Designing a minibinder against a viral terminase

The site on this target, a terminase from a viral metagenome, poses a problem of mixed chemistry. Its helices display greasy and aromatic side chains beside positively charged and polar ones, so a binder must cover nonpolar surface without leaving polar groups short of partners. All structures and binding outcomes here are computed predictions, and none comes from an assay.

Target sequence: MQKIEERFLTLLRSNRLHAFYAAHRILDDIGTSVLYIAARELVSRARYLYITDTLEKAECANQMASQIVAVLDSRNQDVSELNADITKNLQMF

Starting binder, 93 residues: SEKAARKRFEELLAASKLSKKSKALYTKYFNEAVILKRAGGGDPAIMEKIEAVVDKAFDVFWDIVNDGSVSKKDKAIAKQIMKVVVRYFILGQ

Backbone model:
Amino acid sequence: MQKIEERFLTLLRSNRLHAFYAAHRILDDIGTSVLYIAARELVSRARYLYITDTLEKAECANQMASQIVAVLDSRNQDVSELNADITKNLQMF
Amino acid sequence: SEKAARKRFEELLAASKLSKKSKALYTKYFNEAVILKRAGGGDPAIMEKIEAVVDKAFDVFWDIVNDGSVSKKDKAIAKQIMKVVVRYFILGQ
């Protein structure tokens, strides 16, 4: 895994709004497999945050997953399962 | 601990007027997750299976939240059940 991808995952795992903005700015530099894994982790984390933390943080994680999915979609990746799970989260919120 | 998590889980179920079906599914998935955690809760492969079982518990929660016949109080109890589940099985608390 490249240094920029380690930085990207570190930013996402902080669960801070400013860190999500920083991660968003480098999305185009991140490998497709890392993006998919990150989106999958954020979808699950959004549910856990909704249960154990705040709706605001849960929505932020889910929105970041959606932004990653947009990049994956632009790279012709199958995002149907990720989109379904993002939508399911919004219905639970 | 497992003992504390089970005690709280059982107290919440008993306090609720959730349907027999919902209580049975919650209990089924709690027990399945316990078996997996005992088998090797630190192993990434086992953890993946635990997360899948917790996802099934989220499906039960999703159905409860979207059921107009379920009281506000019982929806809140269902959320507290998920809090026990996520804290113990996902967060290791």

The binder meets the site with helices 3 and 4. On helix 3, F58 lies against target R47, Y48, I51 and M92, F61 against target Y50, I51 and M92, and W62 against target K88, Q91 and M92. Binder D55 and D59 form salt bridges with target R47 and K88, respectively. On helix 4, K79, M82, V86 and I90 cover target Y48, Y50, I51 and T52. Each change is made in the binder, and each variant is compared with the parent, the best design up to that point.

The first variant, W62->T with K79->W, is predicted to keep about the affinity of the parent. Threonine retains target M92 but loses K88 and Q91, while W79 still covers target Y50 and I51 and adds a hydrogen bond to the I51 backbone. A loss and a gain may cancel. Neither change is kept.

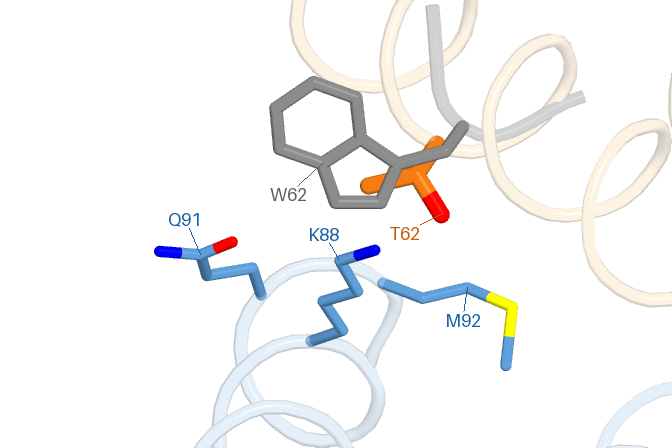
W62->T beside target K88, Q91 and M92, with the old side chain gray, the new one orange and target residues blue. The close-ups each come from a single predicted structure, whose polar contacts are dashed; the text follows the consensus of the predictions, so the two can differ.

Next to the parent, the variant with D55->N and R87->K is predicted to bind better. The salt bridge to target R47 becomes a hydrogen bond, and position 87 grazes target T52 as before. Binder L91 gains contact with T52, while W62 leaves target M92. A neutral amide may be cheaper to strip of water than a carboxylate, but neither change is tested alone. Both are carried forward.

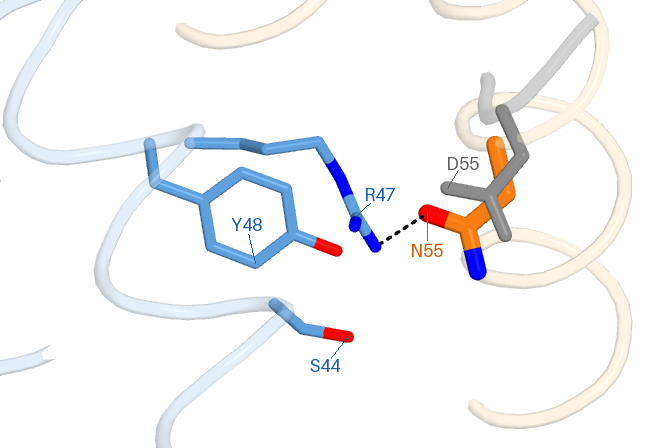
D55->N beside target S44, R47 and Y48.

Applied to this new parent, K83->D with I90->W is predicted to be highly detrimental. Binder K83 had rested on target I51 and I90 on target Y48, and the variant cannot be placed reliably on the target. A short acid beside a greasy residue, or an oversized ring, could be responsible.

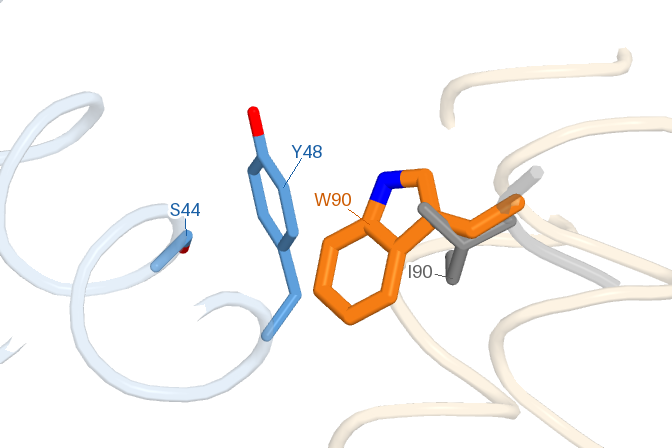
I90->W beside target S44 and Y48.

The computed verdict on F58->Y with I90->W is greatly reduced binding. Again no dependable complex emerges. Tyrosine adds a hydroxyl where F58 fits among target R47, Y48, I51 and M92, but I90->W is shared with the previous variant and could account for both losses.

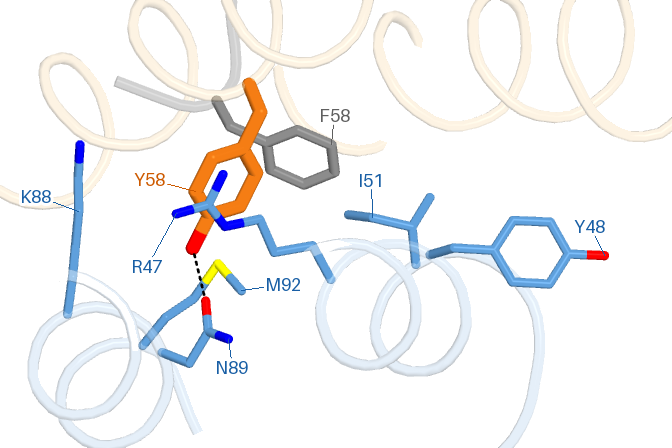
F58->Y among target R47, Y48, I51, K88, N89 and M92.

The variant with K79->N and K83->R is expected to lose much affinity. K79 had covered target Y50 and I51, whereas the shorter asparagine only brushes I51. R83 keeps its contact with I51 and adds a hydrogen bond to that residue's backbone. Binder W62 regains target M92 but loses the hydrogen bonds it makes in the parent to Q91 and the K88 backbone. The lost contacts appear to outweigh the new ones.

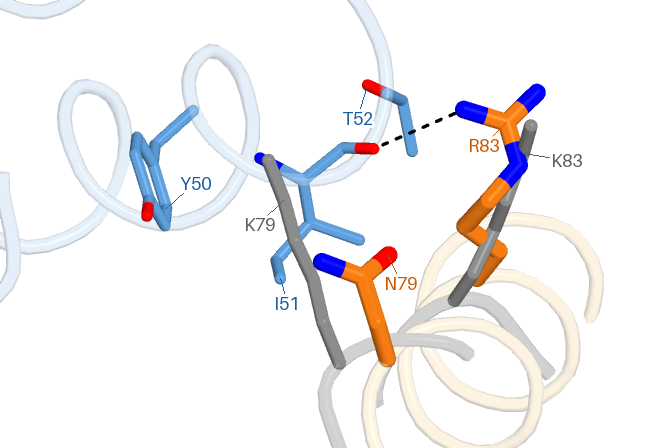
K83->R and K79->N beside target Y50, I51 and T52.

Compared with the parent, the variant with W62->D and L91->T binds worse in the prediction. Aspartate only skims target K88 and M92, giving up the tryptophan's packing and hydrogen bonds, and forms no salt bridge with K88. Binder T91 loses target T52, and K83 slips off target I51. Both new side chains may simply be too short.

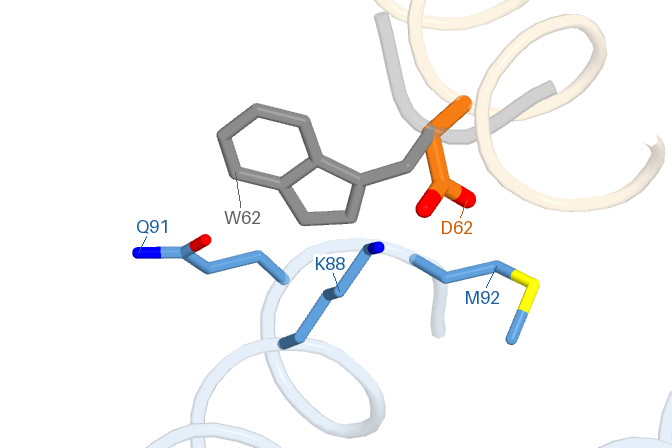
W62->D beside target K88, Q91 and M92.

On its own, F58->W is predicted to be very damaging. The phenyl ring's contacts with target R47, Y48, I51 and M92 give way to an uncertain binding mode. This single change suggests that the space between those residues cannot take the larger indole.

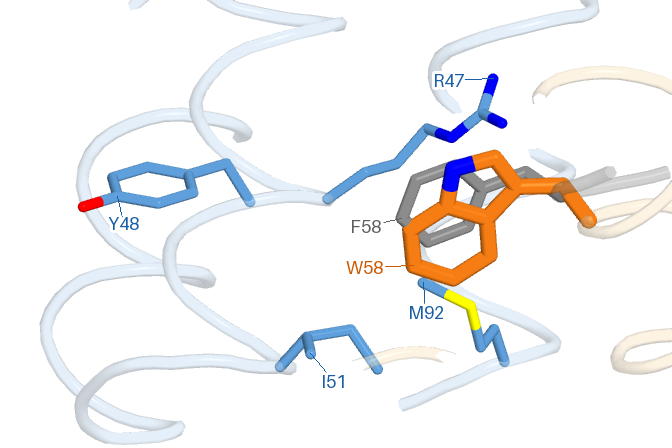
F58->W among target R47, Y48, I51 and M92.

For K79->R, the modelled result is reduced binding. Arginine hydrogen bonds to the backbone of target Y50 but gives up the lysine's packing on Y50 and I51. Binder W62 again trades its hydrogen bonds for contact with target M92. The charge is unchanged, so the value of K79 probably lies in how its carbon chain covers the surface.

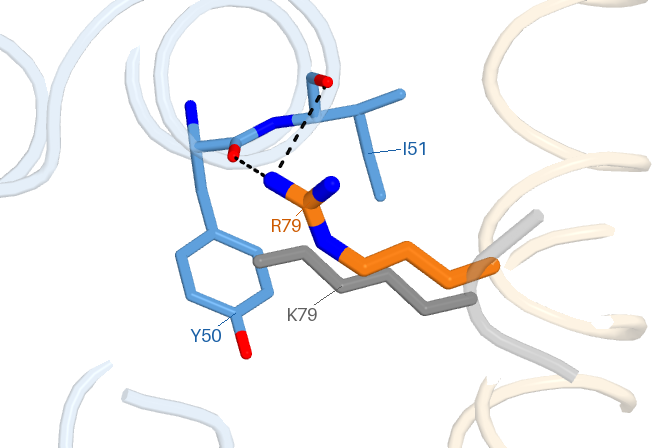
K79->R beside target Y50 and I51.

The variant with F58->W and M82->I is predicted to lose a great deal of affinity. M82 had touched target I51, and no reliable complex remains to inspect. Since F58->W does comparable harm alone, we learn only that isoleucine at 82 does not rescue it.

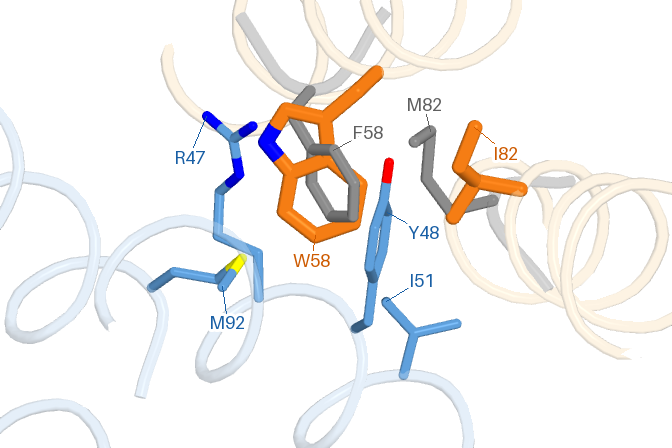
F58->W and M82->I beside target R47, Y48, I51 and M92.

Relative to the parent, the variant with N55->H and K79->D is expected to bind far worse. Its placement is uncertain, so the fate of the hydrogen bond from N55 to target R47 is unknown. A short acid is plausibly a poor cover for target Y50 and I51, although the histidine may share the blame.

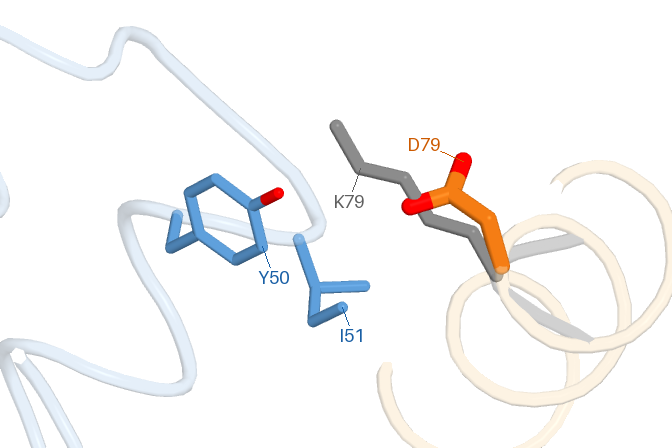
K79->D beside target Y50 and I51, with the variant laid onto the parent's pose.

Together, E51->K and K83->R are predicted to benefit binding. Binder position 51 only grazes target Y48, before and after. R83 packs on target I51 and donates a hydrogen bond to its backbone, and binder W62 regains target M92. The arginine offers the more visible explanation, though the charge reversal may contribute. The result also points to K79->N as the likely liability in the earlier pairing with K83->R. This variant becomes the parent.

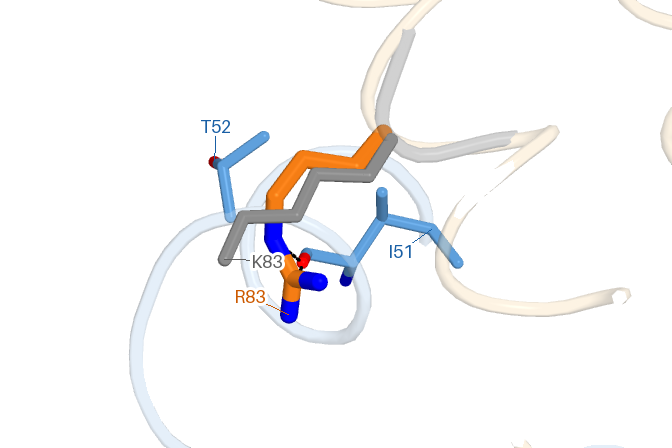
K83->R beside target I51 and T52.

The prediction for F61->I with K87->M is sharply reduced binding. F61 had spanned target Y50, I51 and M92, but isoleucine loses Y50 and scarcely reaches the others. Binder K79 and V86 also lose target I51. M87 now packs on target T52 and K79 hydrogen bonds to target Y50, yet these gains apparently cannot replace the broad ring.

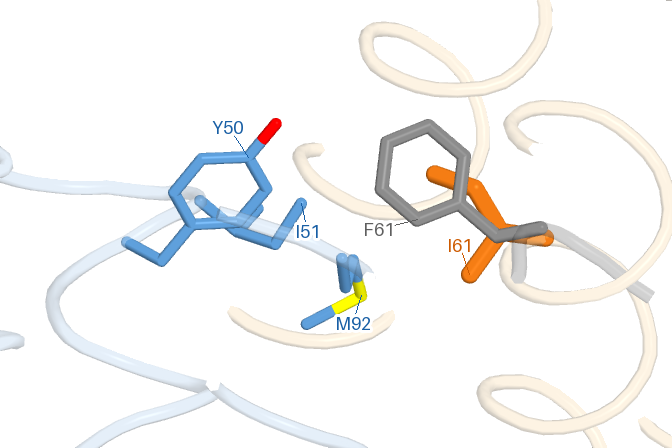
F61->I beside target Y50, I51 and M92.

The variant with F58->N and R83->M is modelled to lose much of the parent's affinity. No trustworthy complex results. A small amide probably cannot fill the phenyl ring's place among target R47, Y48, I51 and M92, and methionine cannot make the arginine's hydrogen bond to I51. This pair does not separate the effects.

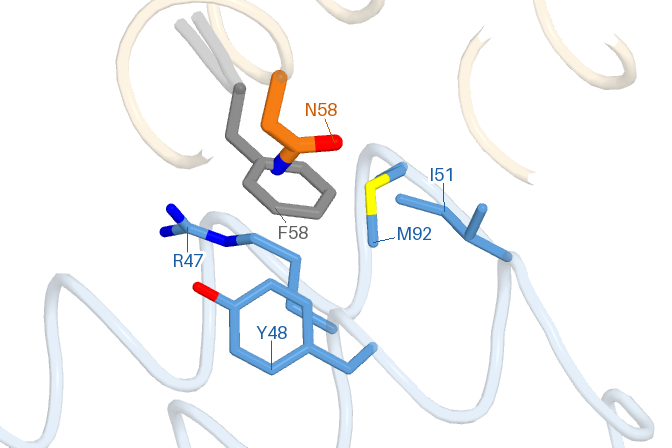
F58->N among target R47, Y48, I51 and M92.

Against the parent, the R83->I variant is predicted to bind much worse. Isoleucine still touches target I51, but the backbone hydrogen bond is gone. Binder F58 loses target M92 and F61 loses target Y50, despite a new salt bridge from binder K51 to target E41. A short, branched side chain here may shift how the whole binder sits.

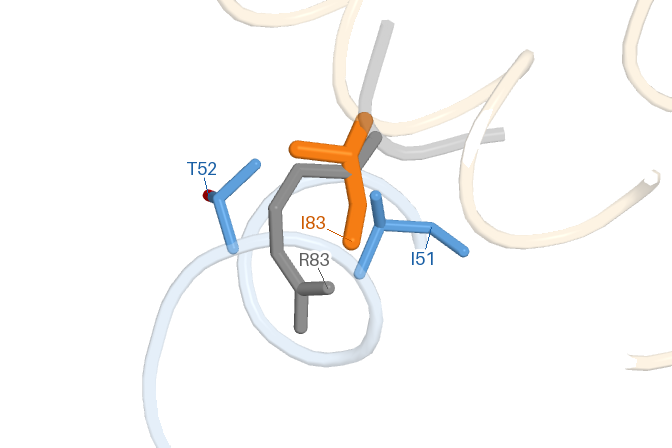
R83->I beside target I51 and T52.

In this binder, W62->R is predicted to be beneficial. Arginine keeps the packing on target K88, Q91 and M92 and the hydrogen bond to the K88 backbone. However, it drops the hydrogen bond to Q91 and brings positive charge near K88, and binder D59 loses its salt bridge to that lysine. The contacts do not explain the gain. The change is carried forward.

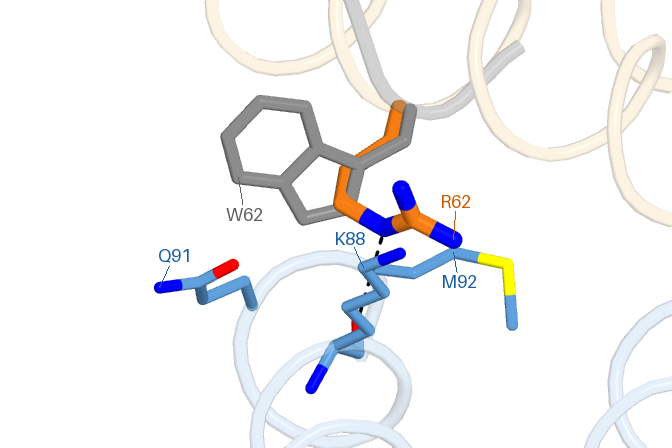
W62->R beside target K88, Q91 and M92.

The computed outcome of I90->F with L91->S is weaker binding. Phenylalanine meets target Y48 as isoleucine did, while serine gives up the leucine's faint contact with target T52. The ring gains no new partner, but either change could cause the loss.

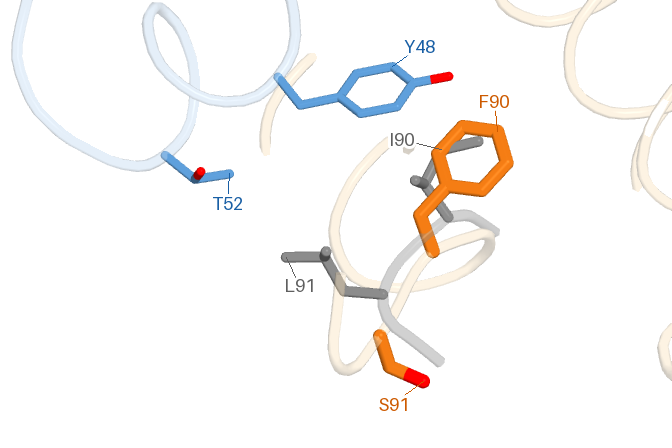
I90->F and L91->S beside target Y48 and T52.

The variant with E48->T and R83->M is expected to hold roughly the parent's affinity. Binder E48 had formed a salt bridge with target R40, which threonine loses. M83 lacks the backbone hydrogen bond but packs on target I51 and T52. A long, flexible side chain thus seems able to serve at 83 without that bond, which casts suspicion on F58->N in the earlier pairing. The parent stays.

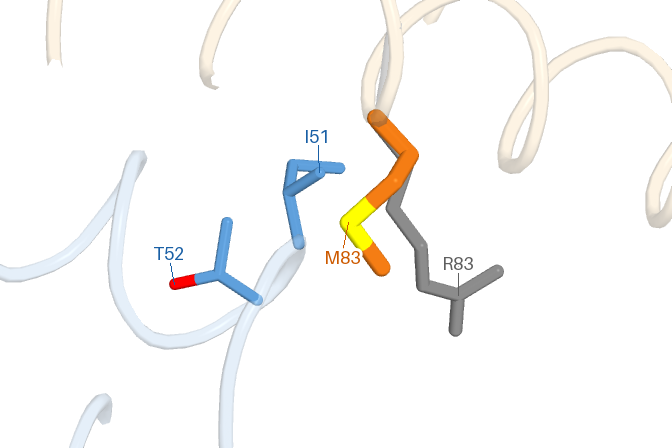
R83->M beside target I51 and T52.

Next to the parent, the I90->L variant is predicted to bind worse. Both isomers rest on target Y48, so the contacts show no cause. The position of the branch may matter for a close fit.

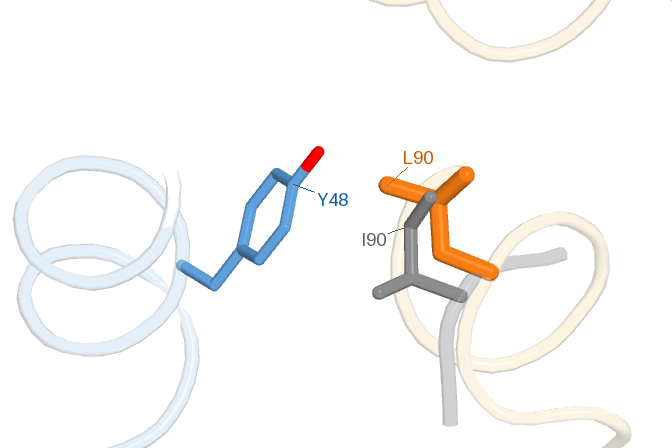
I90->L beside target Y48.

The best design overall is therefore the parent carrying E51->K, D55->N, W62->R, K83->R and R87->K. It is predicted to bind far better than the starting binder, with a confidently modelled interface.

Final sequence: SEKAARKRFEELLAASKLSKKSKALYTKYFNEAVILKRAGGGDPAIMEKIKAVVNKAFDVFRDIVNDGSVSKKDKAIAKQIMRVVVKYFILGQ

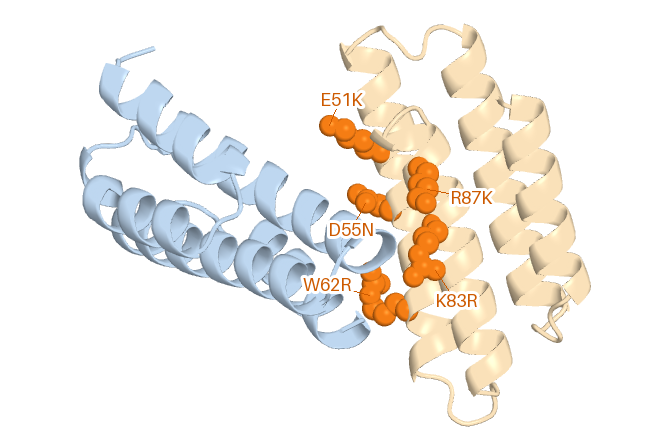
The final complex, with the target pale blue, the binder pale orange and side chains that differ from the start as orange spheres.

The predictions favor a closely fitted nonpolar core around target Y48, Y50, I51 and M92. Binder F58 and F61 supply phenyl rings, M82 and V86 add packing on I51, and isoleucine is the preferred residue against Y48 at binder position 90. Every variant that replaces F58, F61 or I90 is predicted to bind worse, though only F58->W and I90->L are tested alone.

Around that core, the predictions favor long side chains: on the binder, lysine at 79 across target Y50 and I51, arginine at 83 reaching the I51 backbone, and arginine at 62 along target K88, Q91 and M92. Methionine at 83 and tryptophan at 79 appear tolerable, each in a paired change. Binder N55 hydrogen bonds to target R47 and N66 to the backbone of target Q91, while the salt bridges seem negotiable. The predictions argue against extra bulk at binder positions 58 and 90, arginine at 79, isoleucine at 83 and, on the evidence of paired changes, aspartate at 62, 79 or 83 and asparagine at 58 or 79.